Researcher: The target is an SRPBCC domain-containing protein from Roseibium sp., or possibly one domain of it: MTLEKSVSIAVTSNAVFNALTSPQEIVKHFPFEAVTSDCREDGEITFQGAVNGVPFTDYGRITRFEPGKAFAYRYWSTNHGTERRPENELEVRYEIVAGQDQTHLKVVQDRISSPDYFDMMNTAWDHLLGALKQNLESRS

The starting design is a 70-residue minibinder: SLRDILEVLRKFYERNKDKMSEEERAKAEQLLKDMDEVINDEEKFVEIAIKFAEVIGKIKMILKFLSLVL

Structure prediction before any mutation:
């Protein structure tokens, strides 16, 4: 299963790219406690957080890192209910297109095998992209 | 909103209820009702949602979802 969402944000494409890729930025826009990233294609990226004191970790490998244009990674989460194996990984792909007065951001989450996970992420991405838009536009 | 979150949890229950005992189904249905009754109290809503996740046996997935939307 593949999930796709889009949003238009009244900031530059570089601002959008940095919000998605910089560990210091990611923790401002997404509900993670810590992020580490090699910030390069084939590098590692790890997202950590907790809910009610129960920790989770997303382990990722960056597959695209194109400043202002594209960012993608394959990942596995302790919350997937699967073994950590390549066949159980999901994929997130961001594509960023600069316009005159706004930036168009598309997110694709791919390799979803669980209908329950799909329904949760279909709602979660609406919240995440809305918060990202609000946060970035409030700075400009 | 908490309403959008509750609707996802209802769908999750409906898809999984055939794998549950009658006792587990009754508990899950009551917890869904209890979440609706506290729809304006995020702290109580989250507390009940965690109990729901325990009953349905999907605690990690639901906790991750809550962390993304709250």
């Amino acid at each position: 299963m593949t999930l796709e969402k889009s949003v238009s944000i009244a900031v530059t494409s570089n601002a959008v790219f940095n919000a998605l890729t910089s560990p210091q930025e990611i923790v401002k826009h997404f509900p993670f406690e810590a992020v580490t990233s090699d910030c390069r294609e084939d590098g590692e990226i790890t997202f950590q957080g907790a809910v009610n004191g129960v920790p989770f970790t997303d382990y990722g490998r960056i597959t695209r890192f194109e400043p202002g244009k594209a960012f993608a990674y394959r990942y596995w989460s302790t919350n997937h209910g699967t073994e950590r194996r390549p066949e159980n990984e999901l994929e997130v792909r961001y594509e960023i297109v600069a316009g005159q007065d706004q930036t168009h951001l598309k997110v694709v989450q791919d390799r979803i095998s669980s209908p329950d996970y799909f329904d949760m992420m279909n709602t979660a991405w609406d919240h995440l992209l809305g918060a990202l838009k609000q946060n970035l536009e409030s700075r400009s | 909103s908490l309403r959008d979150i509750l609707e996802v949890l209802r769908k999750f229950y409906e898809r999984n209820k055939d794998k549950m005992s009658e006792e587990e189904r009754a508990k899950a249905e009551q917890l869904l009702k209890d979440m609706d009754e506290v729809i304006n109290d995020e702290e109580k809503f989250v507390e009940i949602a965690i109990k729901f996740a325990e009953v349905i046996g999907k605690i990690k997935m639901i906790l991750k979802f809550l962390s993304l939307v709250l």

Where do they meet?

Modeller: Binder helices 1 and 4 lie against a helical stretch of the target, from Pro115 to His127, that mixes nonpolar residues such as Met120 and Ala124 with acidic Asp116 and Asp119. Helix 4 also reaches target Val51 on a strand and Pro31 in a loop. Every structure and binding outcome here is computed, not measured. Each trial mutates the best design so far, the parent sequence.

Researcher: How is binding affected by p.Lys64Arg, in helix 4?

Modeller: Positively, the prediction says. Lysine only grazes target Phe56, Asp58, Ser77 and Asn79. Arginine rests against Phe56 and Asn79 and forms a salt bridge with Asp58, probably because its broad, flat charged group suits an aromatic ring beside an acid. This becomes the parent sequence.

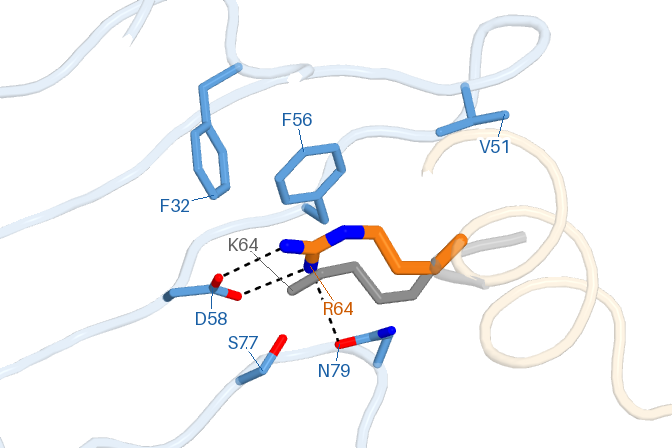
Binder p.Lys64Arg near target Phe56, Asp58, Ser77 and Asn79, with the old side chain gray, the new one orange and target residues blue. These views use one predicted model apiece and draw its polar contacts as dashes; some don't hold up in repeat predictions, and the text doesn't count them.

Researcher: Is p.Met61Gln, in the same helix, harmful or helpful to the complex?

Modeller: Neither; it is predicted to be roughly neutral. Glutamine is polar but similar in length to methionine, and both lean on target Met120. Met61 stays.

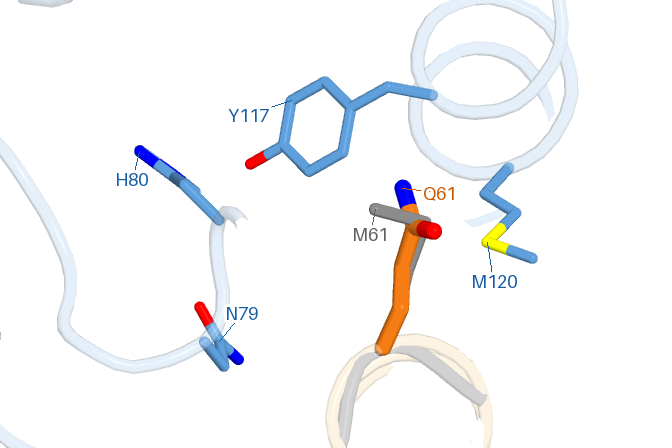
Binder p.Met61Gln with target Asn79, His80, Tyr117 and Met120.

Researcher: Can p.Val69Lys, near the end of helix 4, be regarded as beneficial?

Modeller: No, it is predicted to be highly detrimental. Valine nestles against target Thr123, Ala124 and His127, and its backbone hydrogen-bonds to His127. Lysine merely brushes His127, while binder Leu68 takes over the hydrogen bond and loses target Met121. A long, charged chain seems to fit this spot poorly, and Val69 stays.

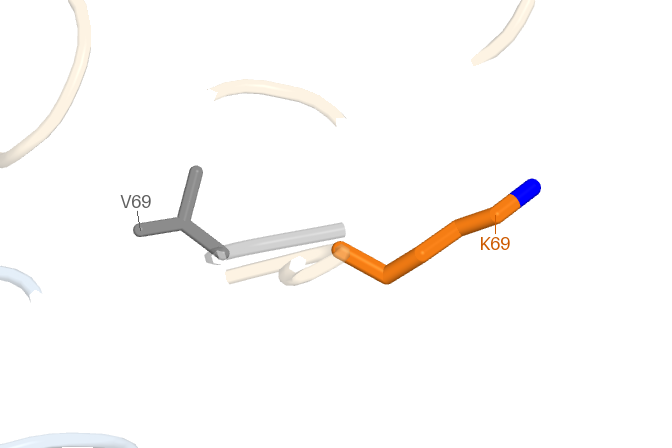
Binder p.Val69Lys, with the old binder laid onto the new pose and no target residue close enough to draw.

Researcher: What does p.Ser1Leu, at the binder's N-terminus, do to the strength of the complex?

Modeller: It weakens it, as modelled. Leucine settles against target His127, which serine hardly reaches, but binder Val69 loses its hydrogen bond to that histidine and Leu63 loses target Val54. The added contact may disturb the seating of helix 4. Ser1 is retained.

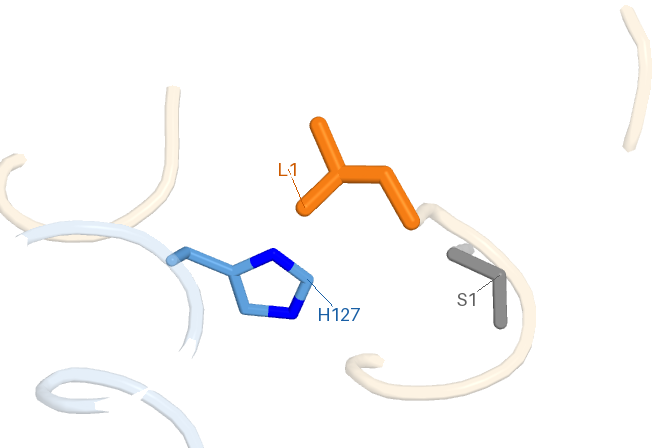
Binder p.Ser1Leu with target His127.

Researcher: Is it true that p.Lys60Ser, in helix 4, would leave binding unaffected?

Modeller: Yes, predicted binding is essentially unaffected. Lysine lies along target Val54 and Asn79, while the shorter serine keeps only Asn79. Binder Leu63 also loses Val54, so contact there appears dispensable. The parent sequence keeps Lys60.

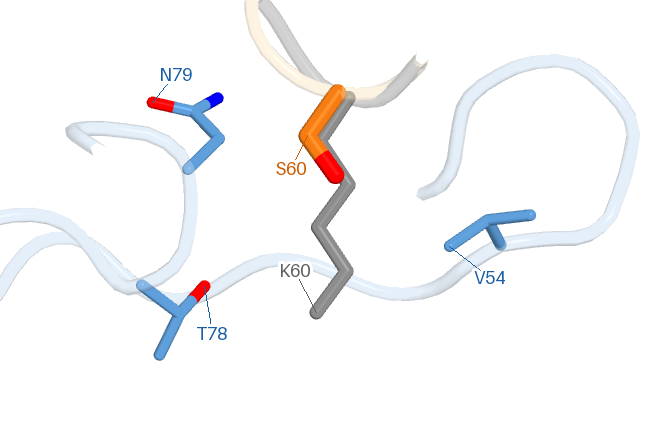
Binder p.Lys60Ser with target Val54, Thr78 and Asn79.

Researcher: If we swap in p.Arg64Tyr, does the binder hold on any differently?

Modeller: Yes, its predicted hold is weaker. Tyrosine still meets target Phe56 and Asn79 and adds Tyr117, but cannot form the salt bridge with Asp58. Since lysine also does less well than arginine, I infer that a well-placed positive charge matters more here than charge or bulk alone. Arg64 stays.

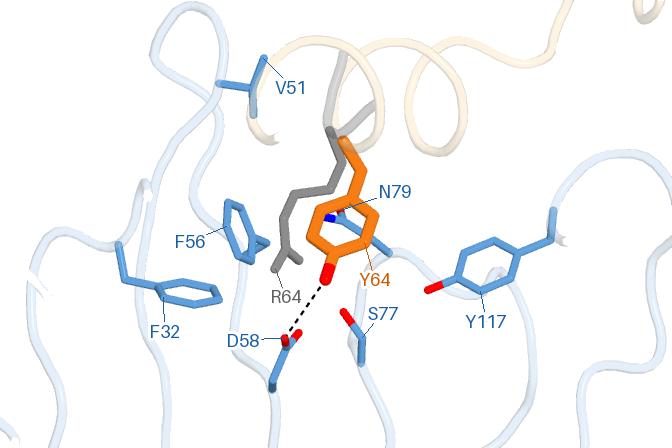
Binder p.Arg64Tyr with target Phe56, Asp58, Asn79 and Tyr117.

Researcher: How is binding affected by p.Arg15Glu + p.Met61Ile, in helices 1 and 4?

Modeller: Very negatively, in the prediction. Arg15 rests on target Pro115 and forms salt bridges with Asp116 and Asp119; glutamate loses these and puts a negative charge near Asp119. Ile61 keeps target Met120 and adds Asp116 and Tyr117, but the pose shifts and binder Asn16 loses its hydrogen bond to Asp116. Repulsion is a plausible cause, though this trial cannot separate the mutations. Neither is kept.

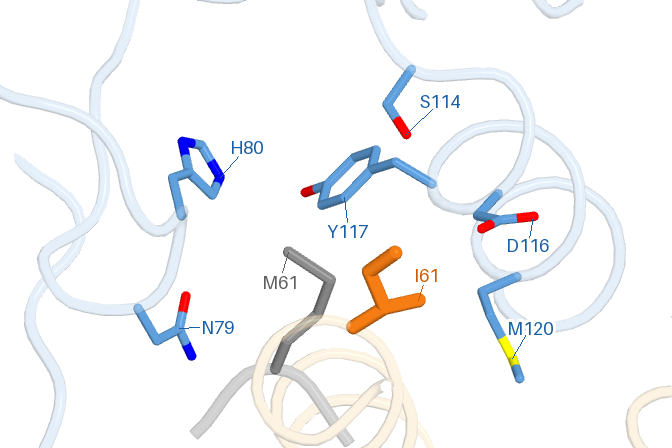
Binder p.Met61Ile with target Asp116, Tyr117 and Met120.

Researcher: Is p.Ile56Val, in helix 3, harmful or helpful?

Modeller: Helpful, by the prediction. Neither side chain makes steady contact with the target, although binder Met61 gains target Tyr117. The smaller residue might adjust how the binder's helices fit together, but the contacts don't really explain the gain. Val56 joins the parent sequence.

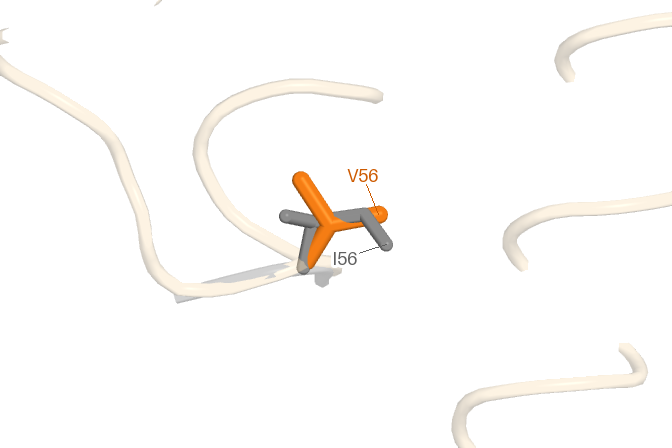
Binder p.Ile56Val, with no target residue close enough to draw.

Researcher: Can p.Phe65Tyr, in helix 4, be regarded as beneficial for engaging the target?

Modeller: No, it is predicted to be inconsequential. Phenylalanine covers target Met120, Thr123 and Ala124, whereas tyrosine keeps only Met120. Binder Val69 also loses Thr123 and its hydrogen bond to His127, so that bond alone is unlikely to explain the earlier setbacks. Phe65 remains.

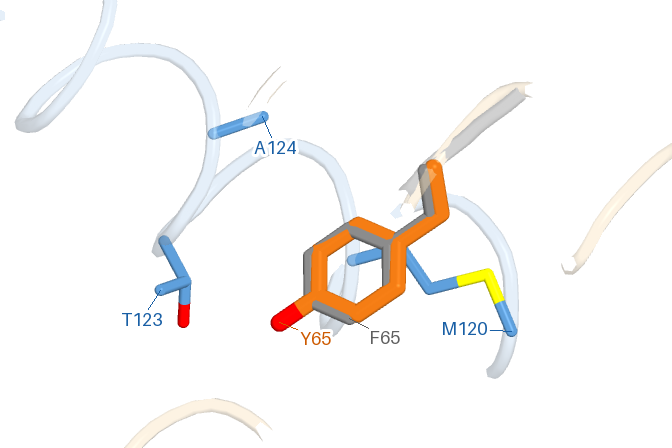
Binder p.Phe65Tyr with target Met120, Thr123 and Ala124.

Researcher: What does p.Lys11Gln, in helix 1, do to the strength of the complex?

Modeller: Nothing notable is predicted. Both residues only skim target Asp119, so the lysine's charge seems to contribute little despite the nearby acid. The parent sequence is unchanged.

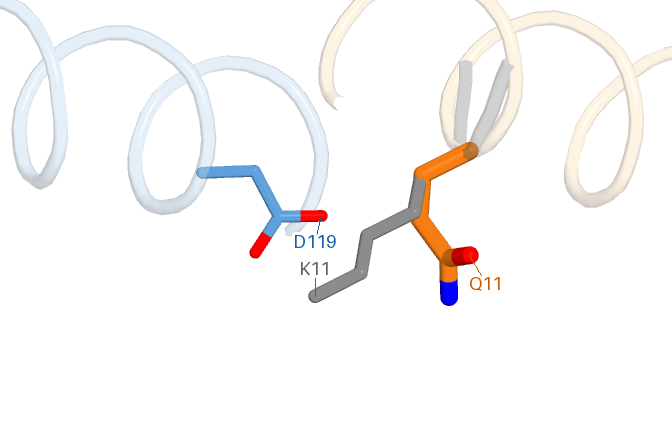
Binder p.Lys11Gln with target Asp119.

Researcher: Is it true that p.Met61Ile alone would leave binding unaffected?

Modeller: Yes, essentially, as modelled. Isoleucine lies against target Tyr117 and Met120 just as methionine does. That points to p.Arg15Glu as the likely source of the earlier pair's large loss, although the parent sequence has since gained Val56. Met61 stays.

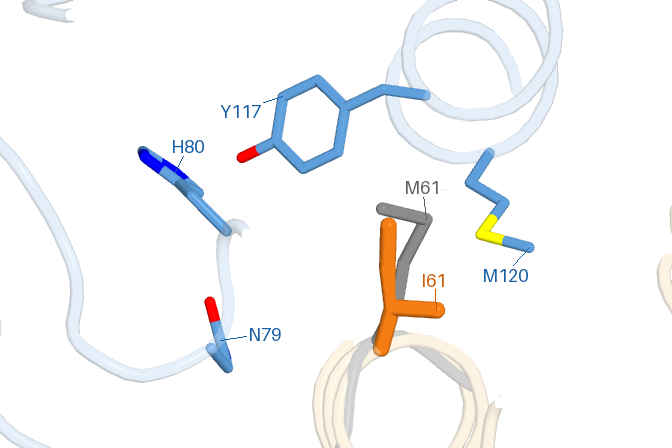
Binder p.Met61Ile with target Asn79, His80, Tyr117 and Met120.

Researcher: With p.Lys11Asn swapped in, does the binder hold on any differently?

Modeller: Not really; the predicted hold is as before. Asparagine, like lysine and glutamine, has only glancing contact with target Asp119, which suggests a tolerant position at the rim. Lys11 remains.

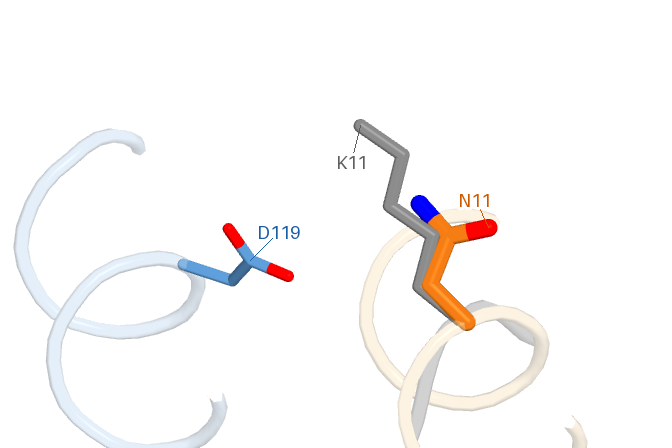
Binder p.Lys11Asn with target Asp119.

Researcher: How is binding affected by p.Leu63Lys + p.Leu68Lys, both in helix 4?

Modeller: Negatively, according to the prediction. Position 63 keeps target Val51 but loses Val54, and position 68 keeps Met121, Ala124 and Leu128 but loses Pro31. Both lysines bring charge against nonpolar surface, which probably costs them favorable contact with water. The loss can't be assigned to either one, and both leucines stay.

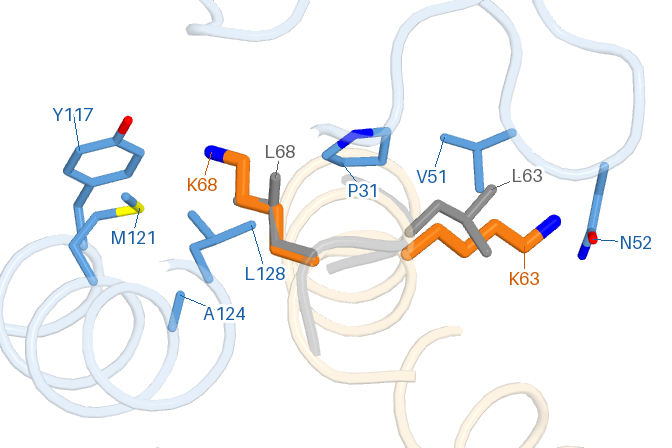
Binder p.Leu63Lys + p.Leu68Lys with target Pro31, Val51, Met121, Ala124 and Leu128.

Researcher: Is p.Ile50Val, in helix 3, harmful or helpful?

Modeller: Neither; the computed effect is roughly neutral. Both residues sit at the very edge of contact with target Asn52, so removing a methyl group changes little. Ile50 is retained.

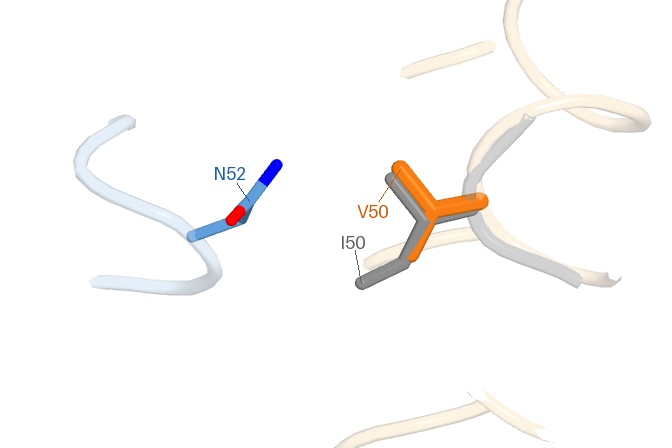
Binder p.Ile50Val with target Asn52.

Researcher: Can p.Leu63Tyr be regarded as beneficial?

Modeller: No, it is predicted to make little difference. Tyrosine preserves leucine's contacts with target Val51 and Val54 and adds a hydrogen bond to Asn52. That bond may simply replace one that the two groups would otherwise make with water. Leu63 stays.

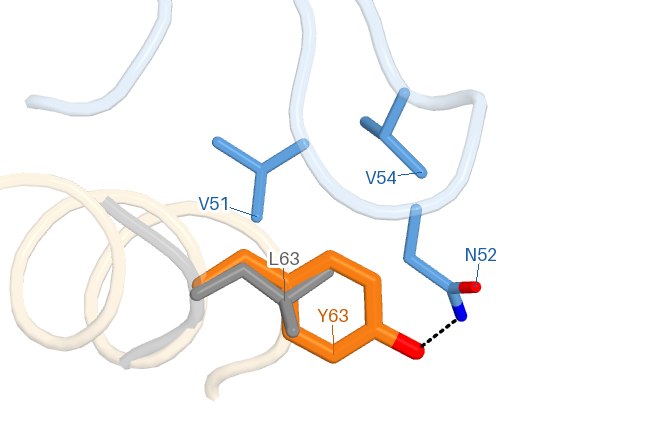
Binder p.Leu63Tyr with target Val51, Asn52 and Val54.

Researcher: What does p.Val8Ala, in helix 1, do to the strength of the complex?

Modeller: It is predicted to weaken it. Valine fits against target Asp119, Met120 and Thr123, while alanine scarcely reaches Thr123. Binder Ile62 gains Met120 and Arg15 gains a hydrogen bond to the backbone of target Pro115, but these apparently don't make up for the lost packing. Val8 stays.

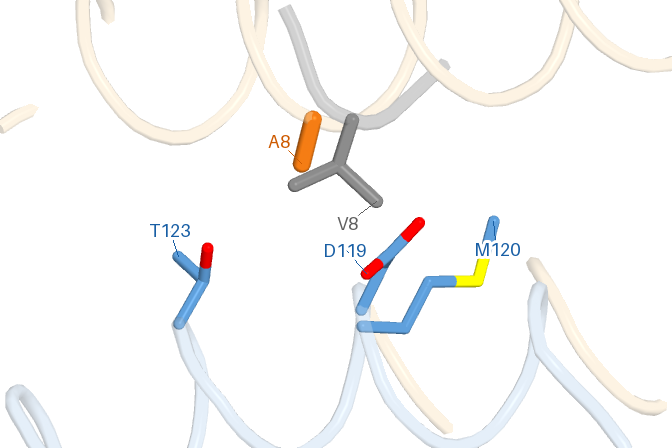
Binder p.Val8Ala with target Asp119, Met120 and Thr123.

Researcher: Is it true that p.Val8Lys + p.Lys58Ala would leave binding unaffected?

Modeller: No, predicted binding drops sharply. In the parent sequence, Val8 is tucked against the target helix, while Lys58, in a loop, just grazes target Asp116. The variant has no reliable placement on the target, so its contacts can't be read. A long, charged residue in valine's snug spot is a reasonable suspect, but neither mutation is tested alone. Both are dropped.

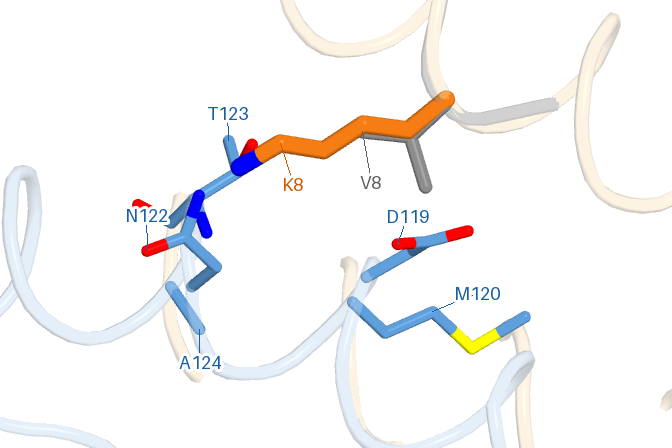
Binder p.Val8Lys near target Asp119, Met120 and Thr123, with the variant laid onto the earlier design's pose.

Researcher: If we swap in p.Phe12Ile + p.Leu68Met, in helices 1 and 4, does the binder hold on any differently?

Modeller: Yes, it is predicted to hold on better. Ile12 keeps phenylalanine's contacts with target Asp116 and Met120. Met68 keeps Met121, Ala124 and Leu128 but gives up Pro31, and binder Met61 gains target His80. A smaller residue at 12 and a more flexible one at 68 may let the helices settle better, though the contacts give no clear reason and neither mutation can be credited alone. Both enter the parent sequence.

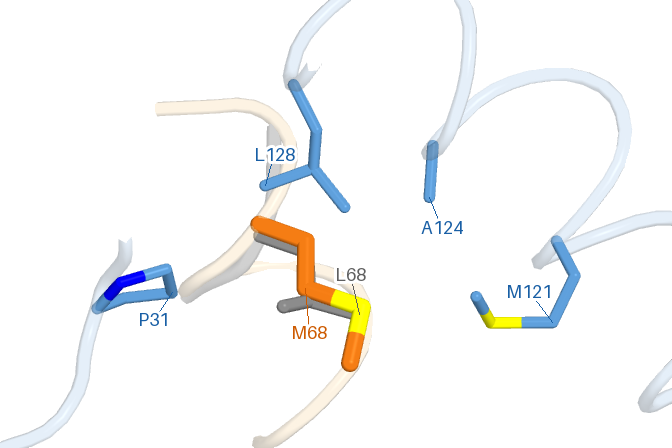
Binder p.Leu68Met with target Pro31, Met121, Ala124 and Leu128.

Researcher: Which design comes out best overall?

Modeller: The one carrying p.Phe12Ile + p.Ile56Val + p.Lys64Arg + p.Leu68Met. It is predicted to bind far better than the start, with a confidently modelled interface. Its sequence is: SLRDILEVLRKIYERNKDKMSEEERAKAEQLLKDMDEVINDEEKFVEIAIKFAEVVGKIKMILRFLSMVL

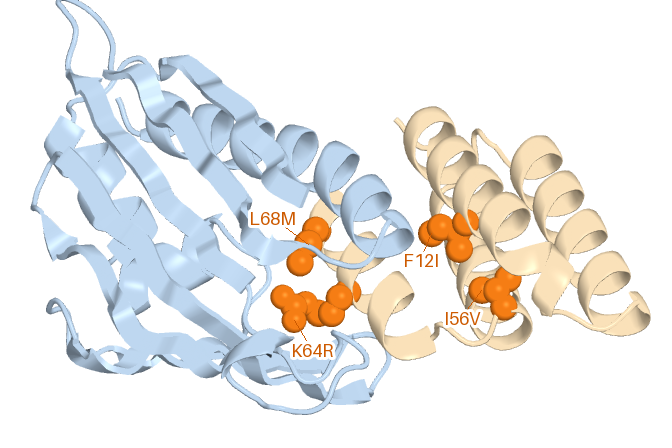
The whole final complex, with the target pale blue, the binder pale orange and side chains that differ from the start shown as orange spheres.

Researcher: So what does this target want from a binder?

Modeller: The predictions favor nonpolar side chains along the target's helical face from Met120 to Leu128, supplied by binder Val8, Ile12, Phe65, Met68 and Val69. Valine does better than alanine at 8 and far better than lysine at 69. Ile12 and Met68 are favored as a pair, and Val56 helps without steady target contact.

Beside that surface, they favor arginines that reach the target's acids. Binder Arg15 pairs with Asp116 and Asp119, with Asn16 and Lys58 also engaging Asp116. Binder Arg64 lies against target Phe56, pairs with Asp58 and, in the final design, hydrogen-bonds to Ser77 and Asn79.

Binder positions 11, 50, 60 and 61 tolerate the substitutions tried, and 63 and 65 accept tyrosine. The predictions argue against a negative charge facing Asp116 and Asp119, lysines on the nonpolar contact surface, tyrosine at 64 and leucine at the N-terminus, even where a change adds a contact.